# Sequence Edits in a Minibinder for a Gas Vesicle Protein from *Pseudomonas*

The target is a gas vesicle protein from *Pseudomonas*; the sequence used may be one domain of it.

Target sequence: MVWHGRQTDWLLQRLVQLVNNTELEFGITLTVDAGLISGQLISGKHYFKTMAEAFGGGSADETQEIRDAFKSLWLDEDEGGSPPVQFIHLKNARFFIGGQLEPHGVLWRGTIASVTGFNLGELVA

Starting binder, the first parent: GLEREFEAEARFSDDNKEYVLILLVDEDDESIYFAVYDKDDDDDDDYKWYEFYDDDDDVSLEEYVVN

Modelled complex:
Amino acid sequence: MVWHGRQTDWLLQRLVQLVNNTELEFGITLTVDAGLISGQLISGKHYFKTMAEAFGGGSADETQEIRDAFKSLWLDEDEGGSPPVQFIHLKNARFFIGGQLEPHGVLWRGTIASVTGFNLGELVA
Amino acid sequence: GLEREFEAEARFSDDNKEYVLILLVDEDDESIYFAVYDKDDDDDDDYKWYEFYDDDDDVSLEEYVVN
Repeated sequence: MVWHGRQTDWLLQRLVQLVNNTELEFGITLTVDAGLISGQLISGKHYFKTMAEAFGGGSADETQEIRDAFKSLWLDEDEGGSPPVQFIHLKNARFFIGGQLEPHGVLWRGTIASVTGFNLGELVA
Repeated sequence: GLEREFEAEARFSDDNKEYVLILLVDEDDESIYFAVYDKDDDDDDDYKWYEFYDDDDDVSLEEYVVN
């Protein structure tokens, strides 16, 4: 019997689950349609916290509510048999396209299914 | 069986200290075990291995001692 699954790498899914459930972060390089993207693999919680801080610099009740909502989600994950993770988040993400690495990093979110390969470690230009 | 798959530089999000992440992967049951150690610490024979469990989505580091 031949398994015919998508290009979703079970190991990559586990690494994403690892960072989602810990404070661990580490360098990773992903192969996607646009080329390579290099950055630090982070949790979804960390991604949304950082995005919320960039939005308001911590200046609004809305920003605090967003932070509180993501803290609550992180703490309230006691459901057994959760669905497979679908998204992957990087900080300090830089594309490498045409032999050039972008000069500064950004937050990046994508689907695990769009990744066709990966290696640990960030690119160094 | 368990195979050593990767080593990578790592950090914790609330810590400026750099670590080395070592992963062991069991392809038979799709589990991972990892250890981190401080690159600057000579006392690295005290590796603490952790098994990542996904029992209830938020638990899931148990210290796993390897000889």

Both the structures and the outcomes below are computed predictions at the binding interface, not measurements.

## 1. Candidate F12Y

The edit F12Y, on the binder's first strand, is expected to help, and the candidate becomes the parent. In the starting design, binder Phe12 lies against target Glu23 and Leu24. Tyr12 keeps the contact with Leu24 but not the one with Glu23. Elsewhere, binder Asp14 gains a salt bridge with target Lys49, while binder Phe34 trades Leu24 for Thr22. A plausible reason is that tyrosine keeps an aromatic ring on Leu24 and adds a polar hydroxyl beside a partly polar stretch of the target.

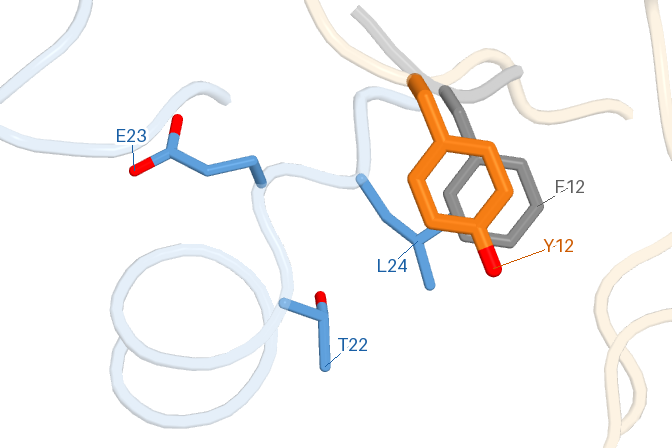
Close-up of F12Y, with the old side chain in gray, the new one in orange, and target Thr22, Glu23 and Leu24 in blue. Here and below, any dashes link polar atoms that lie close in one sampled model; the text goes by what most predictions agree on, which may be fewer bonds.

## 2. Candidate Y53K

The edit Y53K, on the fourth strand, makes no real difference by the score, so the parent stays. Neither binder Tyr53 nor its lysine replacement holds a lasting contact with the target. The neutral result is probably what one should expect where a side chain does little at the interface, even though the edit swaps an aromatic ring for a positive charge.

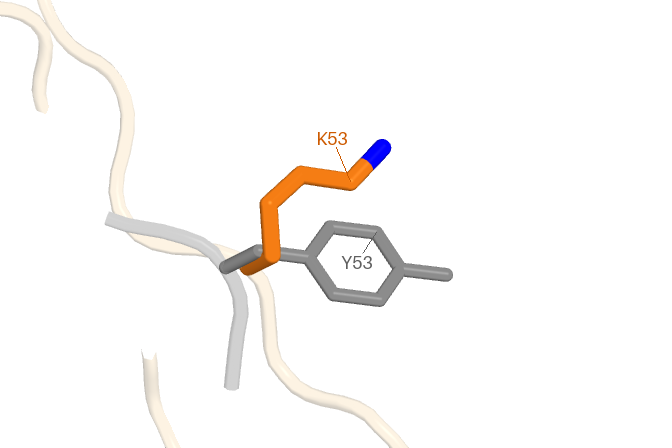
Close-up of Y53K; no target residue is close enough to be drawn.

## 3. Candidate L23K

The edit L23K, in the middle of the second strand, ranks far lower than the parent, which is retained. Binder Leu23 rests on target Leu15, on a helix face rich in leucine. With lysine there, the calculation no longer settles on a clear placement for the binder. The likely reason is that a charged side chain is poorly suited to a nonpolar contact.

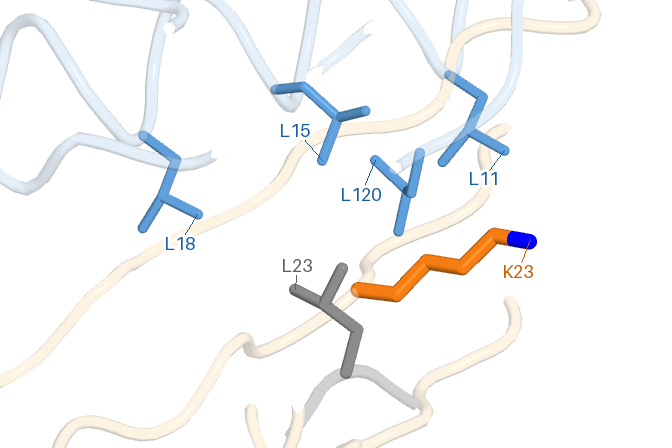
Close-up of L23K, laid onto the earlier design's pose, with target Leu11, Leu15, Leu18 and Leu120.

## 4. Candidate I32L/D54P/D56G

I32L on the third strand joins D54P and D56G in the loop after the fourth. The combination is favored by the calculation and becomes the parent. Leu32 keeps the contact that Ile32 makes with target Arg14. Asp54 gives up a salt bridge with Arg14, and Pro54 only grazes that residue; position 56 has no lasting contact before or after. Binder Val59 now reaches Arg14, but the Asp14–Lys49 salt bridge disappears. These mixed changes do not explain the gain, and no single edit can be credited with it.

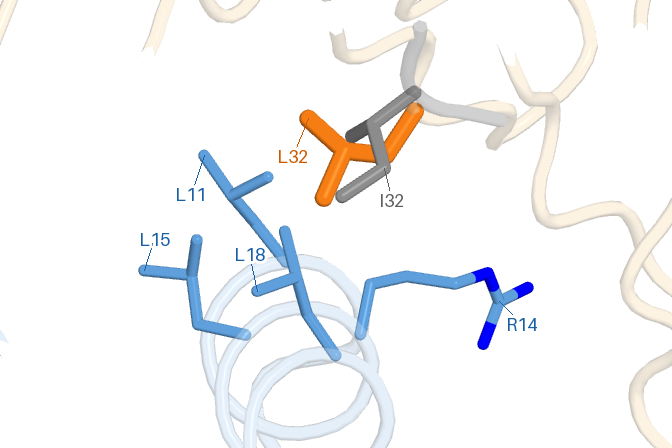
Close-up of I32L, with target Leu11, Arg14, Leu15 and Leu18.

## 5. Candidate L21F/F34Y/D57K

Here L21F (second strand), F34Y (third strand) and D57K (loop) are combined. The candidate is predicted to diminish binding, and the parent stays. Leu21 touches target Phe26, and Phe21 extends to Leu18 and Leu24 as well. Phe34 covers Leu18 and Thr22, whereas Tyr34 keeps only Leu18. Asp57 merely brushes Pro84, and Lys57 has no lasting contact. Two salt bridges appear, Asp14 with Lys49 and Glu30 with Arg14, but Val59 loses Arg14 and Gln17. The added hydroxyl at position 34 may fit poorly against Leu18, though the bundle cannot isolate this.

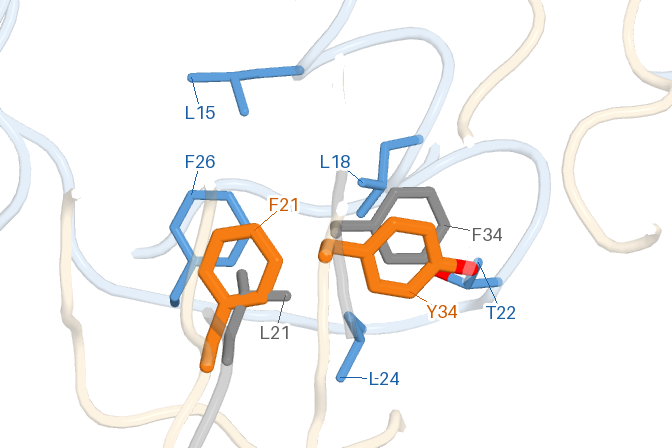
Close-up of L21F and F34Y, with target Leu15, Leu18, Thr22, Leu24 and Phe26.

## 6. Candidate D55G

The single edit D55G, in the loop after the fourth strand, is inferior by the score, so the parent is unchanged. Neither Asp55 nor Gly55 has a lasting contact with the target. The one recorded loss is at a neighbor, where binder Val59 no longer meets target Arg14. That is a clue at most; the contacts do not fully account for the drop.

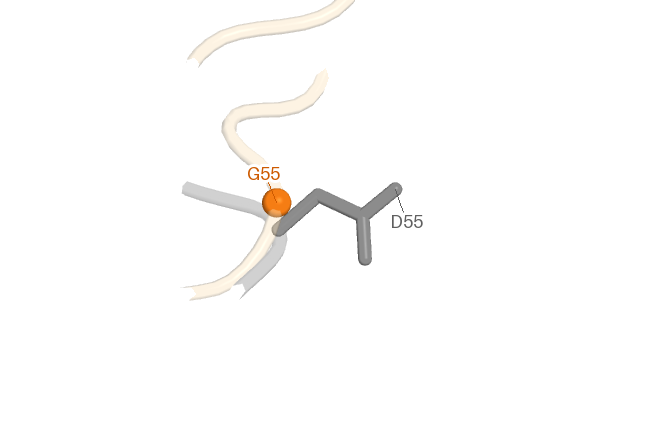
Close-up of D55G; no target residue is close enough to be drawn.

## 7. Candidate Y12F/F52V/V59E

Y12F restores the original phenylalanine, F52V shortens a side chain on the fourth strand, and V59E places a charge in the following loop. Together they rank lower, and the parent stays. Phe12 still covers target Leu24. Phe52 spans Arg14, Gln17, Leu18 and Asn21, while Val52 retains only Arg14. Val59 packs against Arg14 and Gln17 and pairs with Ser82 through its backbone; Glu59 keeps none of this. Replacing a nonpolar side chain with a charged one at position 59 may contribute, but the three effects are not separated.

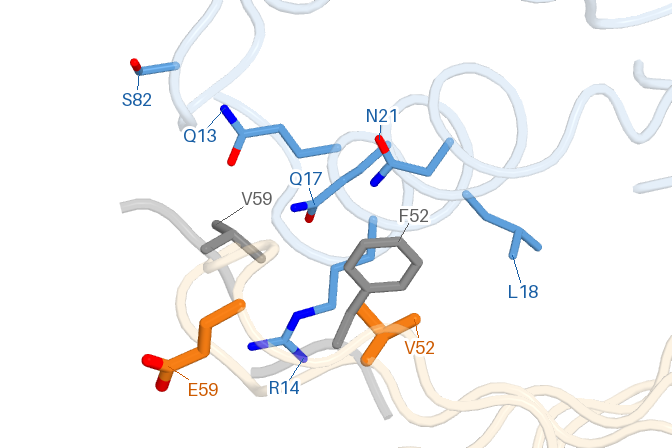
Close-up of F52V and V59E, with target Gln13, Arg14, Gln17, Leu18, Asn21 and Ser82.

## 8. Candidate L32M/F52W/P54I

L32M, F52W and P54I are tried together, and the calculation strongly disfavors them; the parent remains. Met32 adds target Trp10 and Leu11 to the existing contact with Arg14. Trp52 keeps Arg14, Gln17 and Leu18 but loses Asn21, and Ile54 grazes Arg14 much as Pro54 does. Meanwhile binder Leu23 loses Leu15 and Val25 loses Leu11. One possible reading is that the larger tryptophan disturbs how the sheet sits on the leucines.

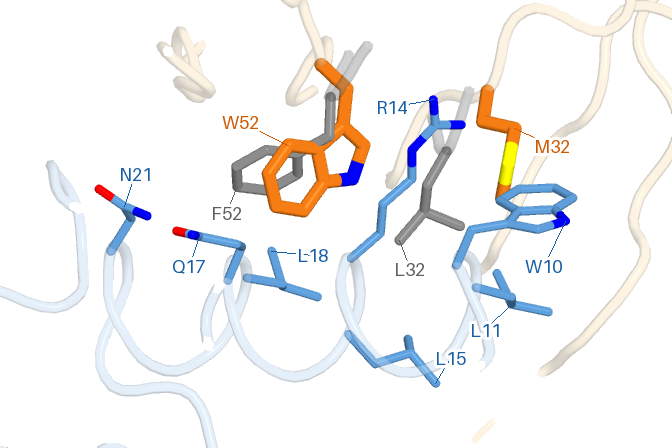
Close-up of F52W and L32M, with target Trp10, Leu11, Arg14, Leu15, Gln17, Leu18 and Asn21.

## 9. Candidate R11K/E27Y/E30N

The edits are R11K on the first strand, E27Y in a loop and E30N on the third strand. The set is expected to hurt, and the parent is kept. Lys11 preserves the backbone hydrogen bond with target Glu25, but its charge comes close to that of Lys91. Tyr27 covers Trp10, which Glu27 only grazes. Asn30 keeps both the Trp10 contact and the hydrogen bond from its own backbone to Arg14. Repulsion between the two lysines may be part of the cost, although the other edits could matter too.

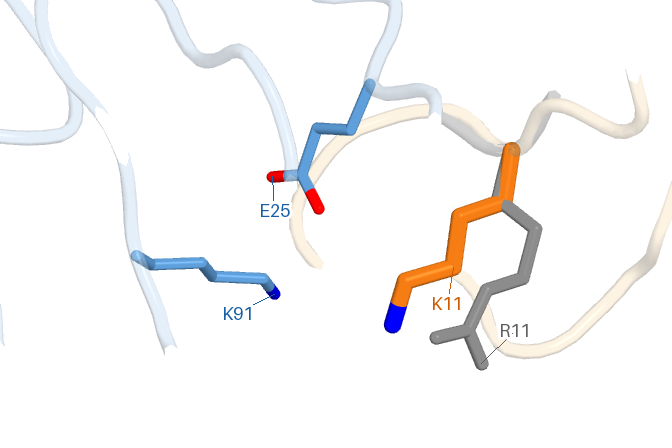
Close-up of R11K, with target Glu25 and Lys91.

## 10. Candidate A8W/R11V/E30M

A8W and R11V alter the first strand, and E30M the third. This candidate is far inferior by the score, leaving the parent in place. Ala8 barely meets target Phe26; Trp8 covers Leu15, Phe26 and Leu120. Val11 retains the backbone pairing with Glu25. Met30 still touches Trp10, but the backbone hydrogen bond to Arg14 is gone. Binder Leu23 loses Leu15, and Val25 loses Trp10 and Leu11. A side chain as large as tryptophan may gain its own contacts at the expense of its neighbors'.

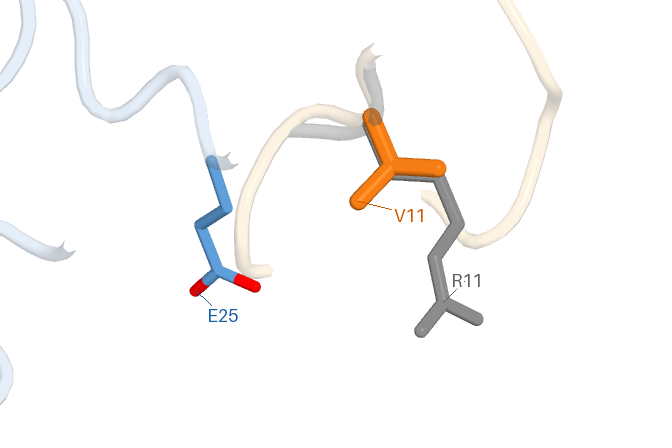
Close-up of R11V, with target Glu25.

## 11. Candidate R11V/S13Q/Y53M

R11V returns alongside S13Q, at the end of the first strand, and Y53M on the fourth. The trio ranks lower than the parent, which stays. Val11 again keeps the backbone pairing with target Glu25. Ser13 pairs with Glu23 through its backbone, and its side chain hydrogen-bonds to Glu23's backbone and to Glu25 and His46. Gln13 keeps the backbone pairing and rests on His46, without those side-chain hydrogen bonds. Met53 loses a faint touch on Arg14. The lost polar contacts at position 13 may matter, but the edits are not tested apart.

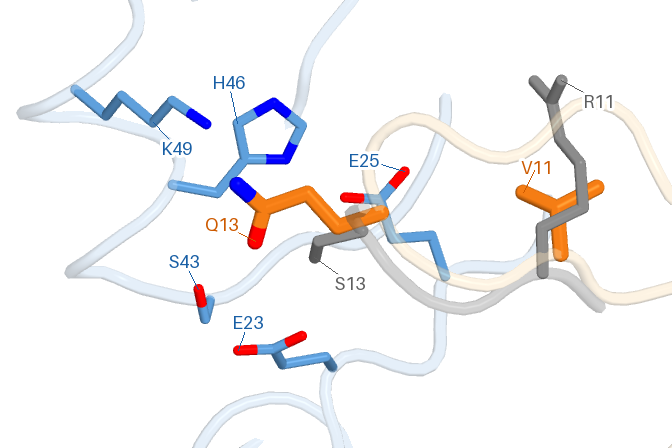
Close-up of S13Q and R11V, with target Glu23, Glu25, Ser43, His46 and Lys49.

## 12. Candidate S31K/F52V/D57V

S31K on the third strand, F52V on the fourth and D57V in the loop are predicted to boost binding as a set, and the candidate becomes the parent. Lys31 only skims target Trp10 and Arg14. Val52 gives up Asn21 but keeps Arg14, Gln17 and Leu18, and its backbone now hydrogen-bonds to Arg14. Val57 packs against Asn21, where Asp57 only brushed Pro84. Binder Leu32 adds Leu11, and Pro54's backbone bonds to Gln17, while Val59 loses Arg14 and Gln17. The smaller valine at 52 may allow closer backbone contact, but credit belongs to the set.

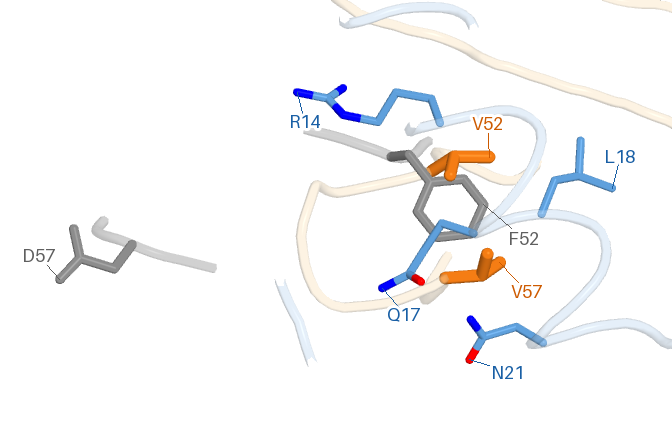
Close-up of F52V and D57V, with target Arg14, Gln17, Leu18 and Asn21.

## 13. Candidate L32F/V52T/V57Q

L32F, V52T and V57Q revisit the third strand, the fourth strand and the loop. The result ranks far lower, and the parent stays. Phe32 covers more of the helix, adding target Leu15 and Leu18 to Leu11 and Arg14. Thr52, however, only skims Arg14 and loses the backbone hydrogen bond, and Gln57 has just faint touches on Asn21, Ser82 and Pro83. Two nonpolar side chains become polar here, which may weaken the packing; the share due to Phe32 is unknown.

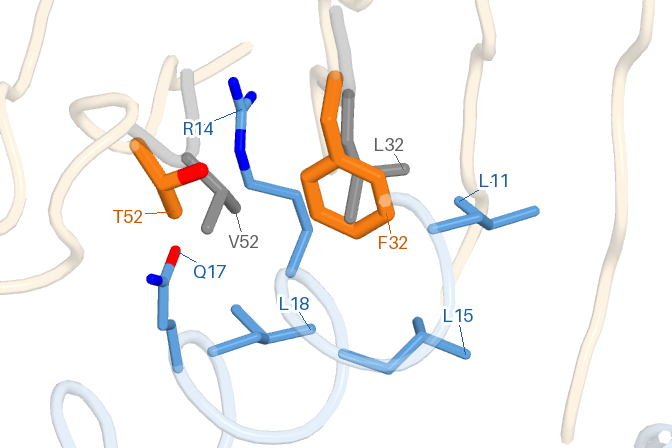
Close-up of L32F and V52T, with target Leu11, Arg14, Leu15, Gln17 and Leu18.

## 14. Candidate E30I

The lone edit E30I, on the third strand, is strongly disfavored by the calculation, and the parent is retained. Glu30 packs against target Trp10, and its backbone hydrogen-bonds to Arg14. With isoleucine, no dependable placement of the binder emerges. Losing a negatively charged side chain near the positive Arg14 is a possible cause.

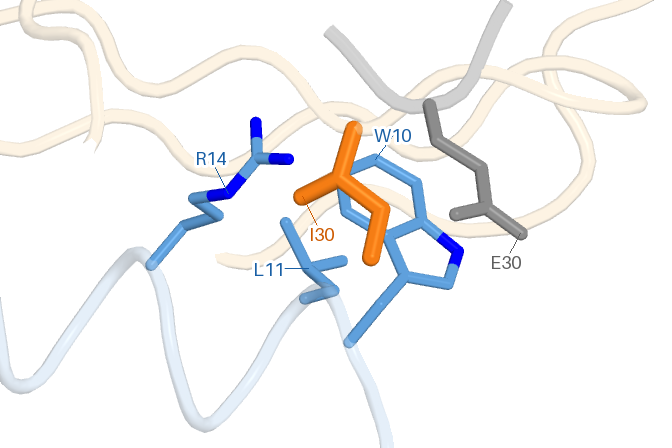
Close-up of E30I, laid onto the earlier design's pose, with target Trp10, Leu11 and Arg14.

## 15. Candidate Y12A/S13R/D55G

Y12A and S13R sit at the end of the first strand, and D55G in the later loop. Combined, they are expected to hurt, so the parent does not change. Ala12 loses target Leu24 and only grazes Glu23. Arg13 keeps the backbone pairing with Glu23, adds a salt bridge to it and rests on His46. Gly55 gives up Pro83 for a faint touch on Gln17. Alanine is probably too small to replace the aromatic contact at 12, and the new salt bridge does not rescue the set.

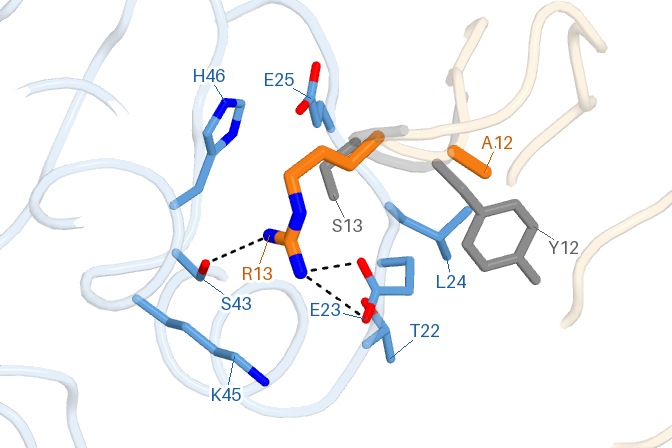
Close-up of S13R and Y12A, with target Thr22, Glu23, Leu24, Glu25, Ser43, Lys45 and His46.

## 16. Candidate D55Y

The edit D55Y, in the same loop, scores level with the parent, which stays. Asp55 rests on target Pro83. Tyr55 loses that contact, but its backbone hydrogen-bonds to Gln17, while the neighboring Pro54 gives up its own backbone bond to the same residue. One such bond replacing another may explain the even result.

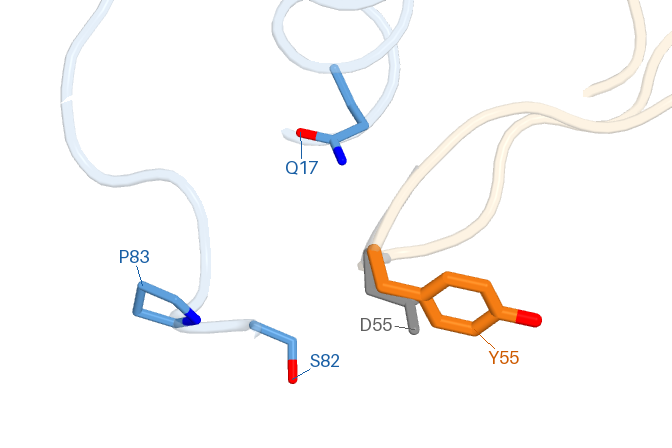
Close-up of D55Y, with target Gln17, Ser82 and Pro83.

## The resulting design

The best design overall is the S31K/F52V/D57V candidate, which also carries F12Y and I32L/D54P/D56G. It ranks far higher than the starting design, and its interface is predicted with confidence.

Final binder: GLEREFEAEARYSDDNKEYVLILLVDEDDEKLYFAVYDKDDDDDDDYKWYEVYPDGVDVSLEEYVVN

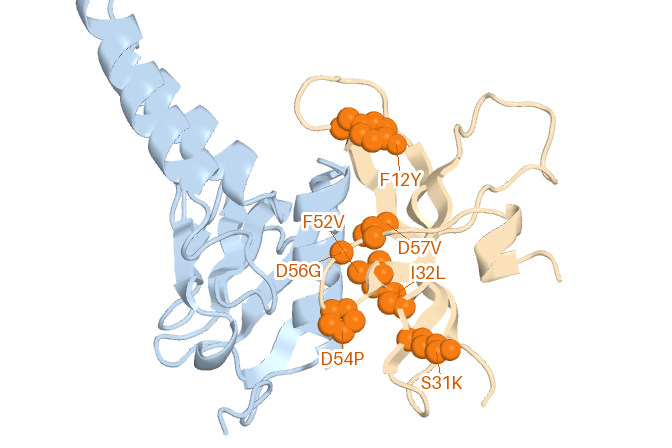
The whole final complex, with the target in pale blue, the binder in pale orange, and the side chains that differ from the start as orange spheres.

## What this target wants from a binder

The predictions favor a nonpolar sheet laid across the target helix that carries Trp10, Leu11, Leu15 and Leu18. In the final design, binder Leu23, Val25, Leu32 and Phe34 cover this face, while Leu21 meets Phe26. Charge should be kept out of the center: L23K alone is enough to lose the predicted placement.

Position 30 favors glutamate. Isoleucine fails there on its own, and asparagine and methionine appear only in losing sets. Position 12 favors tyrosine over phenylalanine when tested alone, and alanine looks too small, though it was tried only in company. At position 52, valine belongs to the best design but also to a losing set, so its value depends on its surroundings; tryptophan and threonine appear only in sets that rank far lower.

The backbone pairings of binder positions 11 and 13 with Glu25 and Glu23 survive every edit tried there, yet keeping them does not guarantee a good result. In the loop, position 55 tolerates aspartate or tyrosine, but glycine is disfavored. Position 53 accepts lysine in place of tyrosine.

Finally, wider contact is not enough. Trp8, Phe21, Met32 and Phe32 all reach more of the target, yet each belongs to a losing set. The predictions favor side chains that fit without costing their neighbors' contacts.